# Fitting a nanobody to a Nudix hydrolase domain protein

A site that mixes oily side chains with charges and exposed backbone poses two problems at once. A binder must cover the hydrophobic surface, and it must offer partners to the polar groups that lose their water in the process. The target here, a Nudix hydrolase domain-containing protein from Veronia, presented such a site. All structures and outcomes below were predicted by computer, not measured in a laboratory.

Target sequence: MQRFCLSPCKDYDPQMLDRAETATRLRGIKTPTSAAVIVPFVERQGELFILFTRRASHLKHHPNQISFPGGKVDPEDVDTFATALREMEEEIGVMTGRDSIFGTLPILPTVSGYHVTPVLAFVDSDYQPTINHQEVDCLFEVPLRQILDQRSWGSHQIQFKGKTYNLDAVHYQGHLIWGVTAQILRIFIHQMGFK

Starting nanobody (VHH): QVQLQESGGGLVQAGGSLRLSCAASGTDFKLGFMGWYRQAPGKERELVAGIARNGITNYADSVKGRFTISRDNAKNTVYLQMNSLKPEDTAVYYCAVVSFTSKGIIRLRRYWGQGTQVTVSS

Computed backbone of the complex, before any changes:
Amino acid sequence: MQRFCLSPCKDYDPQMLDRAETATRLRGIKTPTSAAVIVPFVERQGELFILFTRRASHLKHHPNQISFPGGKVDPEDVDTFATALREMEEEIGVMTGRDSIFGTLPILPTVSGYHVTPVLAFVDSDYQPTINHQEVDCLFEVPLRQILDQRSWGSHQIQFKGKTYNLDAVHYQGHLIWGVTAQILRIFIHQMGFK
Amino acid sequence: QVQLQESGGGLVQAGGSLRLSCAASGTDFKLGFMGWYRQAPGKERELVAGIARNGITNYADSVKGRFTISRDNAKNTVYLQMNSLKPEDTAVYYCAVVSFTSKGIIRLRRYWGQGTQVTVSS
């Protein structure tokens, strides 16, 4: 069964999926590592924002990229919800409970060989971050209205293994959000019925 | 502004089935995610099954293959079919919905039902 997913993932960008599949195949990865990210929603004066991190500049993989808090499933994690909550606390010191989770998005592959579950959660508007600078340079919030505005979206061209990929990207105040992170936003918009 | 009406809980023998339903009503909302949570004594309330507006579902590992979530967008109603019930499924089950507004300020709001007891006897 070619390209089978446990849940429908056909709504993700085929170019992003092709790039991740190509990387996995070329590395000889037979069993991708399970991972989770948290998509944290914060309310500001009645308006909804999404919290992002910028990866630390000294990291070996994906330095300076905009991402959600997250990481590999550890042996002590009882499920990917536990992974998502633990990683957010470890990276930025933000704690929330399992009852804050209101959904997940379909699993997606990465060029790094992970199968990532995006976990959707509410975070207290008064959260107090403590950034782990070994993993994260900074965090910032983007209003959902900007993400829903088509004028915020463009294309980010990358070269990978002799192919040119044109991947969705969001620009916001000098930040470039692309790749897996941008596709998580796209799927969230689609599944909520925004368009 | 969203009101939730749950039904379908009760006492059932292990191996039996129950069907929960939850109807949402109110004004000026669209329902994005709908789901069922459960809370066993001494534990946190946690998501058991969820369903997006476009019908994509998710399940906790402990219920996969036994529980089925579905929704009727015309009726703003979510259902949970629970088959092959085990004593470990005993909990208060809560319906929850995440509503959104599509005009003006973009908001998400989660609303909770009052909960319905499900008791699975040996």

Numbering runs sequentially along each chain, not by an antibody scheme, and residues belong to the nanobody unless marked as the target's. Each variant was built from, and compared with, the best design so far, called the working design.

## G32E/N58Q

The G32E/N58Q variant underperformed in silico. Before and after, position 32 in CDR1 only grazed target Met192, and position 58 in CDR2 only grazed target Thr104. The longer side chains added no firm contact, while Phe33 lost its packing against target Phe188.

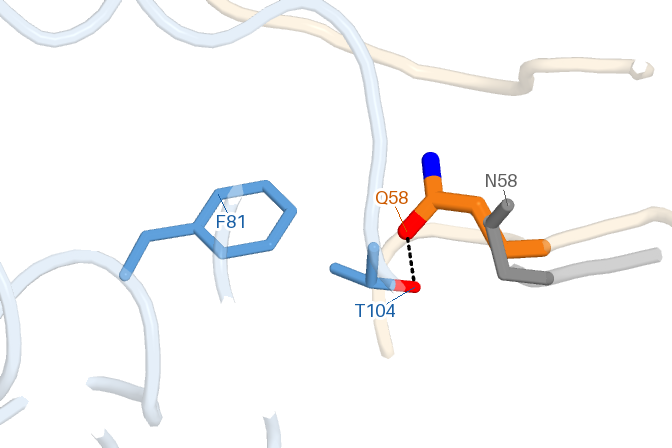
N58Q near target Phe81 and Thr104, with the old side chain gray, the new one orange and target residues blue. Only one of the repeated predictions is pictured each time, with dashes for its possible hydrogen bonds; only those that persist from model to model count as bonds in the text.

## N58T

N58T had a positive predicted effect and entered the working design. Where asparagine had made little contact, threonine packed against target Phe81 and Thr104 and hydrogen-bonded to the latter's side chain and backbone. Its methyl and hydroxyl groups probably suited this partly oily, partly polar spot.

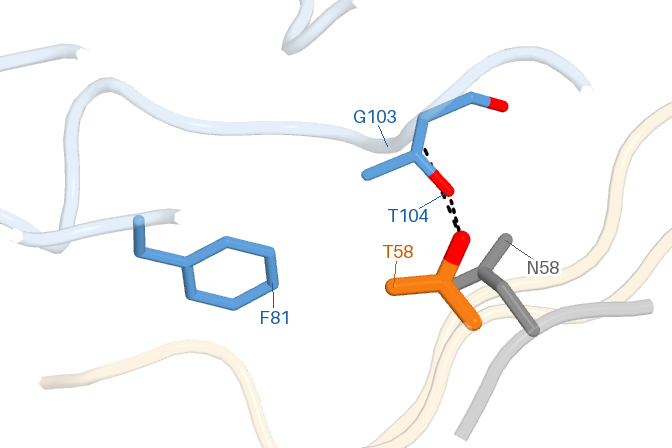
N58T beside target Phe81, Gly103 and Thr104.

## R53L/V98W

The predicted effect of R53L/V98W was negative. Leu53 merely brushed target Met192, against which arginine had packed. In CDR3, Trp98 kept valine's contact with target Phe122 but lost target Phe102. Either loss could have contributed.

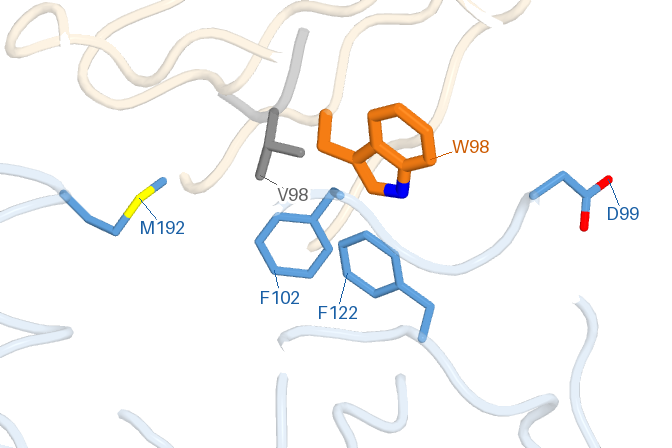
V98W among target Asp99, Phe102, Phe122 and Met192.

## V98I

V98I outperformed the working design in silico and was kept. Like valine, isoleucine lay against target Phe102 and Phe122, and its extra carbon may have filled the space better. Elsewhere, Ile106 gained packing with target Leu144 and Arg145, although Arg109 lost its salt bridge to target Glu43.

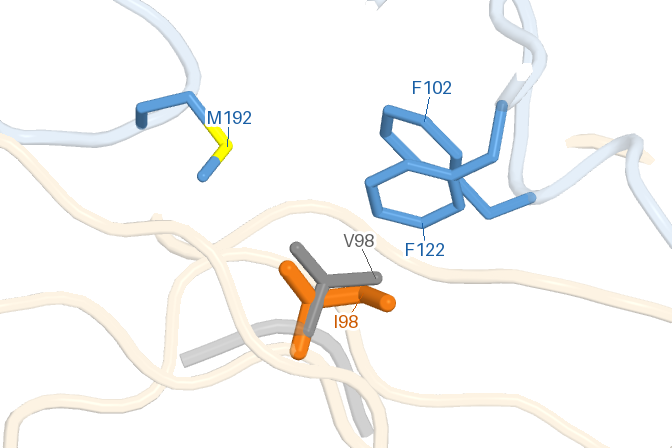
V98I with target Phe102, Phe122 and Met192.

## F33E

F33E had a strongly negative predicted effect. Phe33 had covered target Phe102, Gly103, Leu120 and Met192, whereas the variant could not be placed reliably. Burying a carboxylate in that hydrophobic patch would probably be costly.

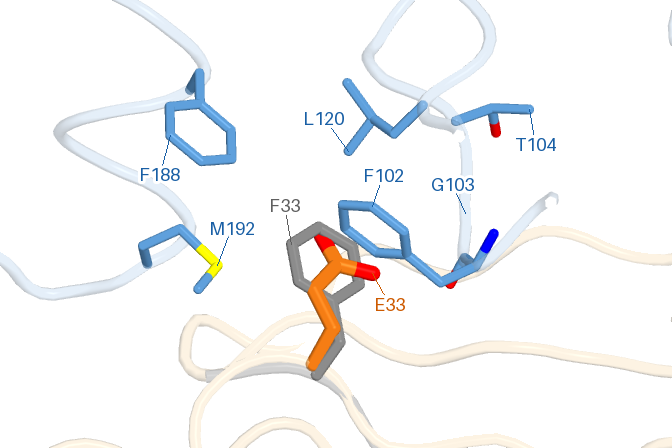
F33E laid onto the earlier design's pose, near target Phe102, Leu120 and Met192.

## R53G/R107M

Together, R53G/R107M underperformed by a wide margin in silico. Gly53 lost arginine's packing against target Met192 and its backbone hydrogen bond with target Gln191, perhaps because glycine loosened the loop. Met107 still touched target Gly46 but no longer hydrogen-bonded to it. The two costs could not be separated.

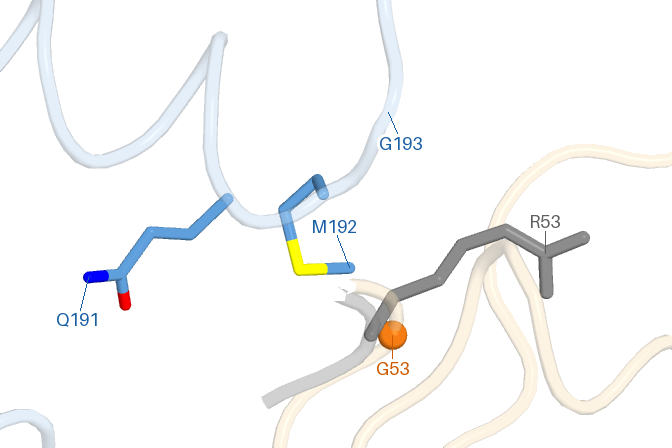
R53G beside target Gln191, Met192 and Gly193.

## T58D

For T58D, the predicted effect was large and negative. Aspartate kept a hydrogen bond to target Thr104 but lost the bond to its backbone, along with packing against target Phe81, Gly103 and Thr104. Polarity alone apparently could not replace threonine's fit.

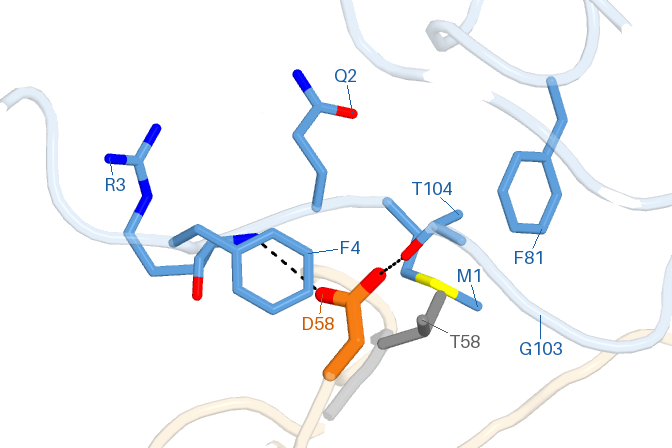
T58D near target Phe81, Gly103 and Thr104.

## I98W

The I98W variant greatly underperformed in silico. Tryptophan touched target Phe102 but lost target Phe122, and both Ala52 and Arg53 lost contacts with target Gln191. The bulky ring probably disturbed how the nanobody sat.

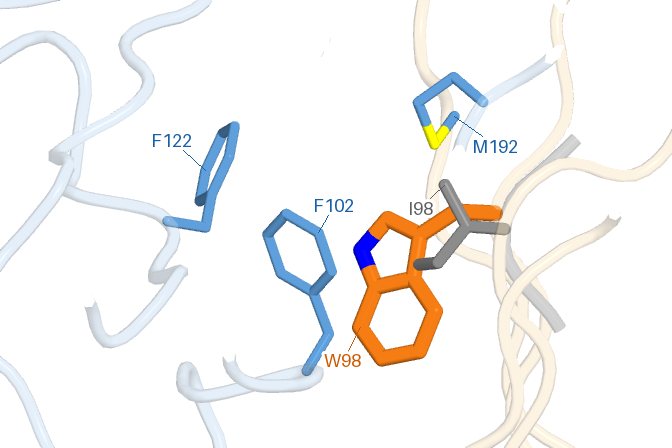
I98W with target Phe102, Phe122 and Met192.

## R107L

R107L produced a strongly negative predicted effect. Leucine preserved packing against target Gly46, but its side chain could not replace arginine's hydrogen bond to that backbone. Ile56 also lost contact with target Pro106. A purely hydrophobic side chain seemed ill suited to position 107.

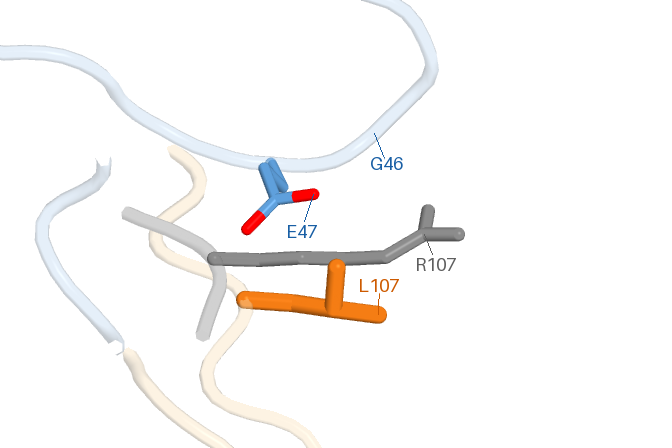
R107L beside target Gly46 and Glu47.

## I56N/I106V

I56N/I106V outperformed in silico, and both swaps were carried forward. Asn56 traded packing against target Pro106 for hydrogen bonds to target Gln191 and the backbone of target Thr104. Val106 preserved isoleucine's contacts, Ser102 reached target Phe194, and the Arg109 salt bridge returned. The new hydrogen bonds offered a plausible explanation, but neither swap was tested alone.

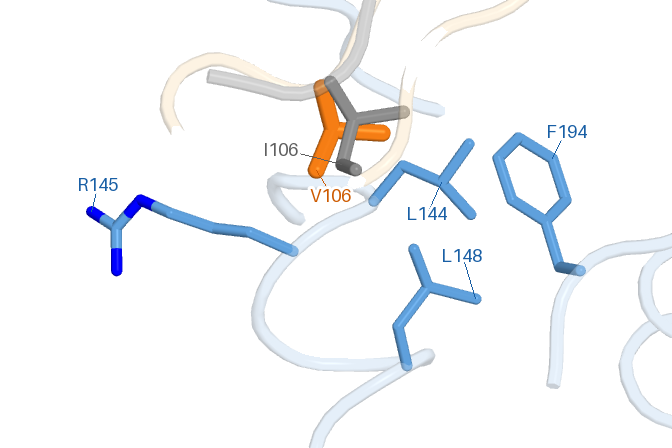
I106V among target Leu144, Arg145, Leu148 and Phe194.

## R107L/R110G

The predicted effect of R107L/R110G was strongly negative, and no dependable binding geometry emerged. By this stage Arg107 only skimmed the target, while Arg110 hydrogen-bonded to the backbone of target Asp99 and lay against target Phe122. Losing that side chain may have mattered, although R107L had already been costly alone.

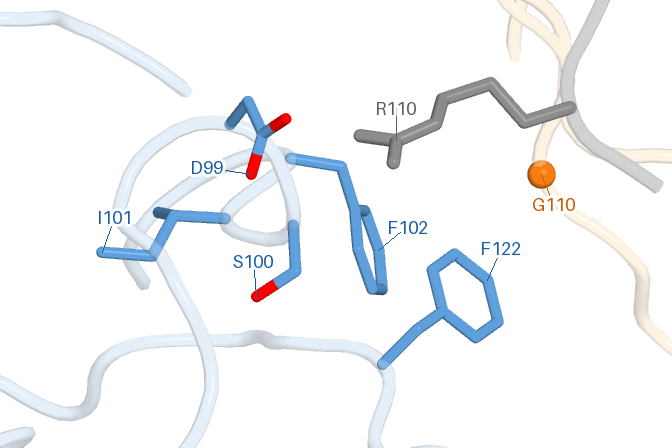
R110G near target Asp99, Phe102 and Phe122.

## R109G

R109G underperformed in silico. The salt bridge to target Glu43 vanished, and glycine made no lasting contact. Because V98I had improved the design despite losing this bridge, added loop flexibility or lost contacts elsewhere, including those between Glu44 and target Arg98, may also have counted.

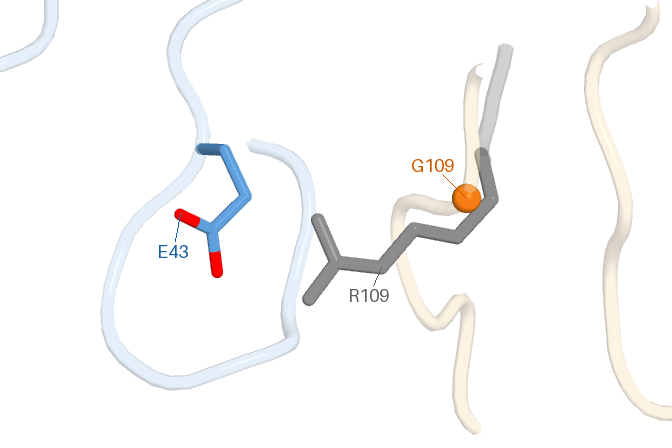
R109G beside target Glu43.

## R109N/R110F

With R109N/R110F, the design underperformed severely in silico. The swaps removed the arginines that had engaged target Glu43 and the backbone of target Asp99. Losing both polar links was a plausible cause, but the modelled placement was too uncertain to reveal new contacts.

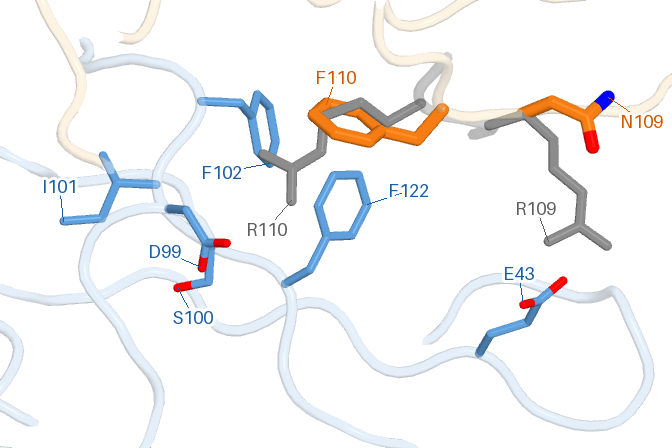
R109N/R110F laid onto the earlier design's pose, near target Glu43, Asp99 and Phe122.

## F100P/R110Q

F100P/R110Q had a large negative predicted effect. Pro100 retained contact with target Met192 and Phe194 but lost target Gly193. Gln110 stayed against target Phe122 without arginine's hydrogen bond to target Asp99. Reduced packing, proline's backbone constraint or the missing bond could each have contributed.

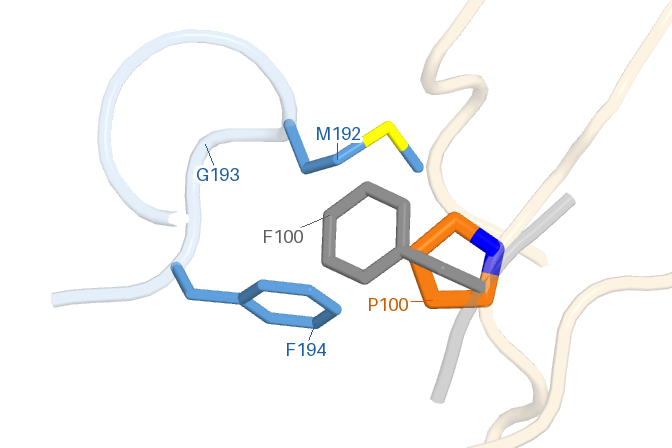
F100P with target Met192, Gly193 and Phe194.

## A52Y/S102R

A52Y/S102R performed about level with the working design in silico and was not kept. Tyr52 added packing with target Leu120 and Met192 and hydrogen bonds to the backbones of target Phe102 and Thr104. Arg102 exchanged packing against target Phe194 for a bond to its backbone and contact with target Leu148. Phe33, Asn56 and Thr58 all lost contacts, possibly cancelling those gains.

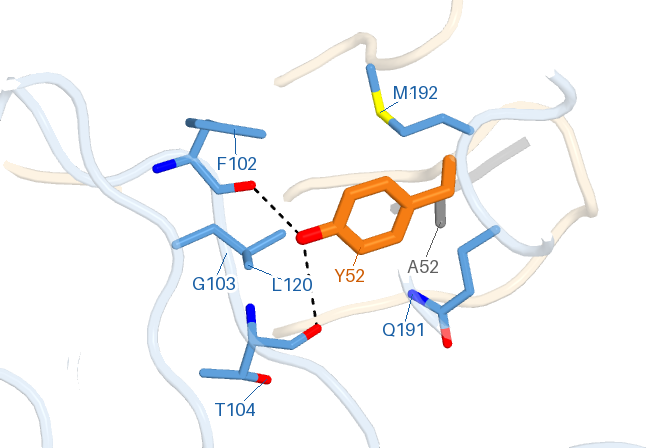
A52Y among target Phe102, Thr104, Leu120, Gln191 and Met192.

## F33P/S102E

The predicted effect of F33P/S102E was roughly neutral, so the working design stood. Pro33 held on to target Phe102 and Met192 but lost target Gly103 and Leu120. Glu102 added a hydrogen bond to the backbone of target Lys195. Either a small nonpolar ring sufficed at position 33, or the second swap compensated.

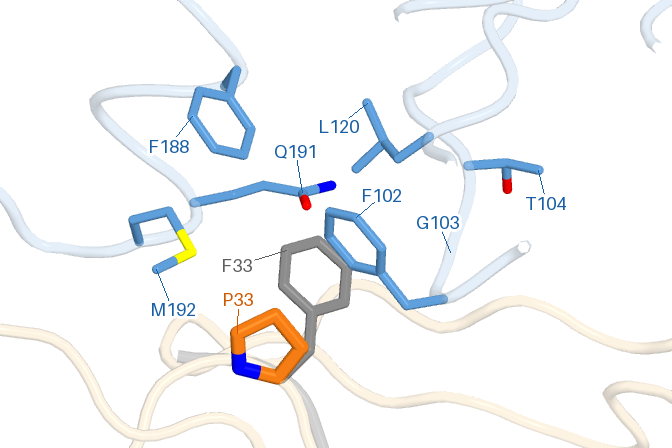
F33P near target Phe102, Gly103, Leu120 and Met192.

## N54G/R107T

N54G/R107T outperformed in silico and became the working design. Asn54 had packed against target Gln191, whereas Gly54 bonded to it backbone to backbone, and the backbones of Gly55 and Asn56 gained hydrogen bonds to it too. Glycine may have allowed a better-fitting turn, though its effect was not isolated. Thr107, like the arginine before it, only brushed target Gly46 and Leu48.

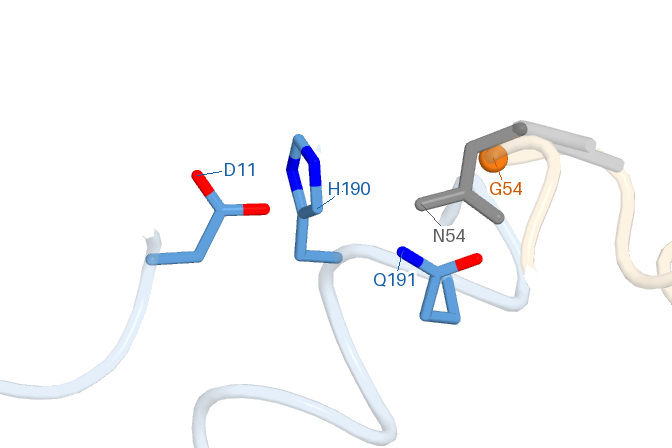
N54G beside target Asp11, His190 and Gln191.

## G54N/I105D

For G54N/I105D, the predicted effect was strongly negative. With asparagine restored, the backbone hydrogen bonds from positions 54 to 56 to target Gln191 disappeared. Asp105 also put a negative charge near target Glu47, where isoleucine had packed. Both the lost bonds and the repulsion may have hurt.

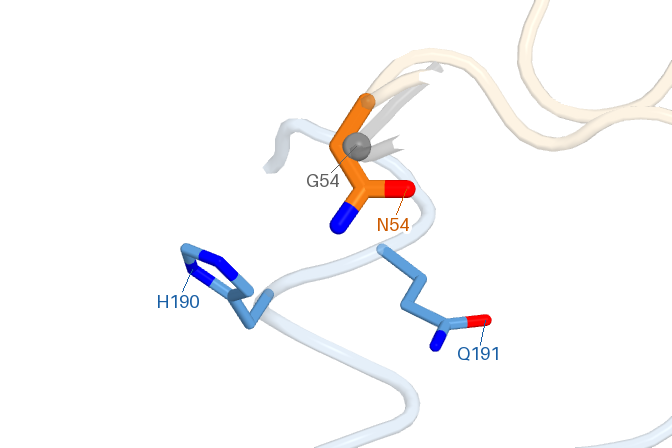
G54N beside target His190 and Gln191.

## The resulting design

The best design overall carried N54G/I56N/N58T/V98I/I106V/R107T. It far outperformed the starting nanobody in silico, and its interface was modelled with confidence.

Final sequence: QVQLQESGGGLVQAGGSLRLSCAASGTDFKLGFMGWYRQAPGKERELVAGIARGGNTTYADSVKGRFTISRDNAKNTVYLQMNSLKPEDTAVYYCAVISFTSKGIVTLRRYWGQGTQVTVSS

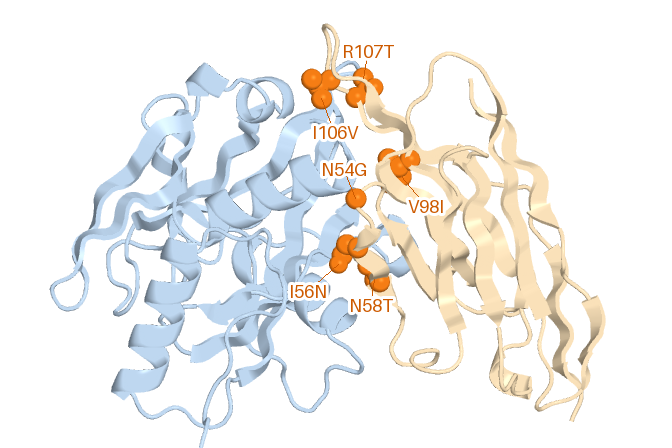
The whole final complex, with the target pale blue, the binder pale orange and side chains that differ from the start as orange spheres.

## What this target wants from a binder

The predictions favored a hydrophobic core in which Phe33, Ile98, Phe100 and Leu108 covered target Phe102, Phe122, Met192 and Phe194, with Val106 reaching target Leu144 and Leu148. Position 98 did best with a medium, branched side chain, and position 33 appeared to need a nonpolar one.

Around that core, they favored well-placed polar groups: threonine at 58 against target Thr104, and a CDR2 turn containing Gly54 and Asn56 against target Gln191, though those two residues each arrived with another swap. They also supported keeping arginine at 53, 109 and 110, near target Met192, Glu43 and Asp99 respectively.

The clearest choices to avoid for predicted binding were glutamate at 33, aspartate at 58, tryptophan at 98, leucine at 107 and glycine at 109. An acid at 105, facing target Glu47, also looked unfavorable, on the weaker evidence of a paired swap.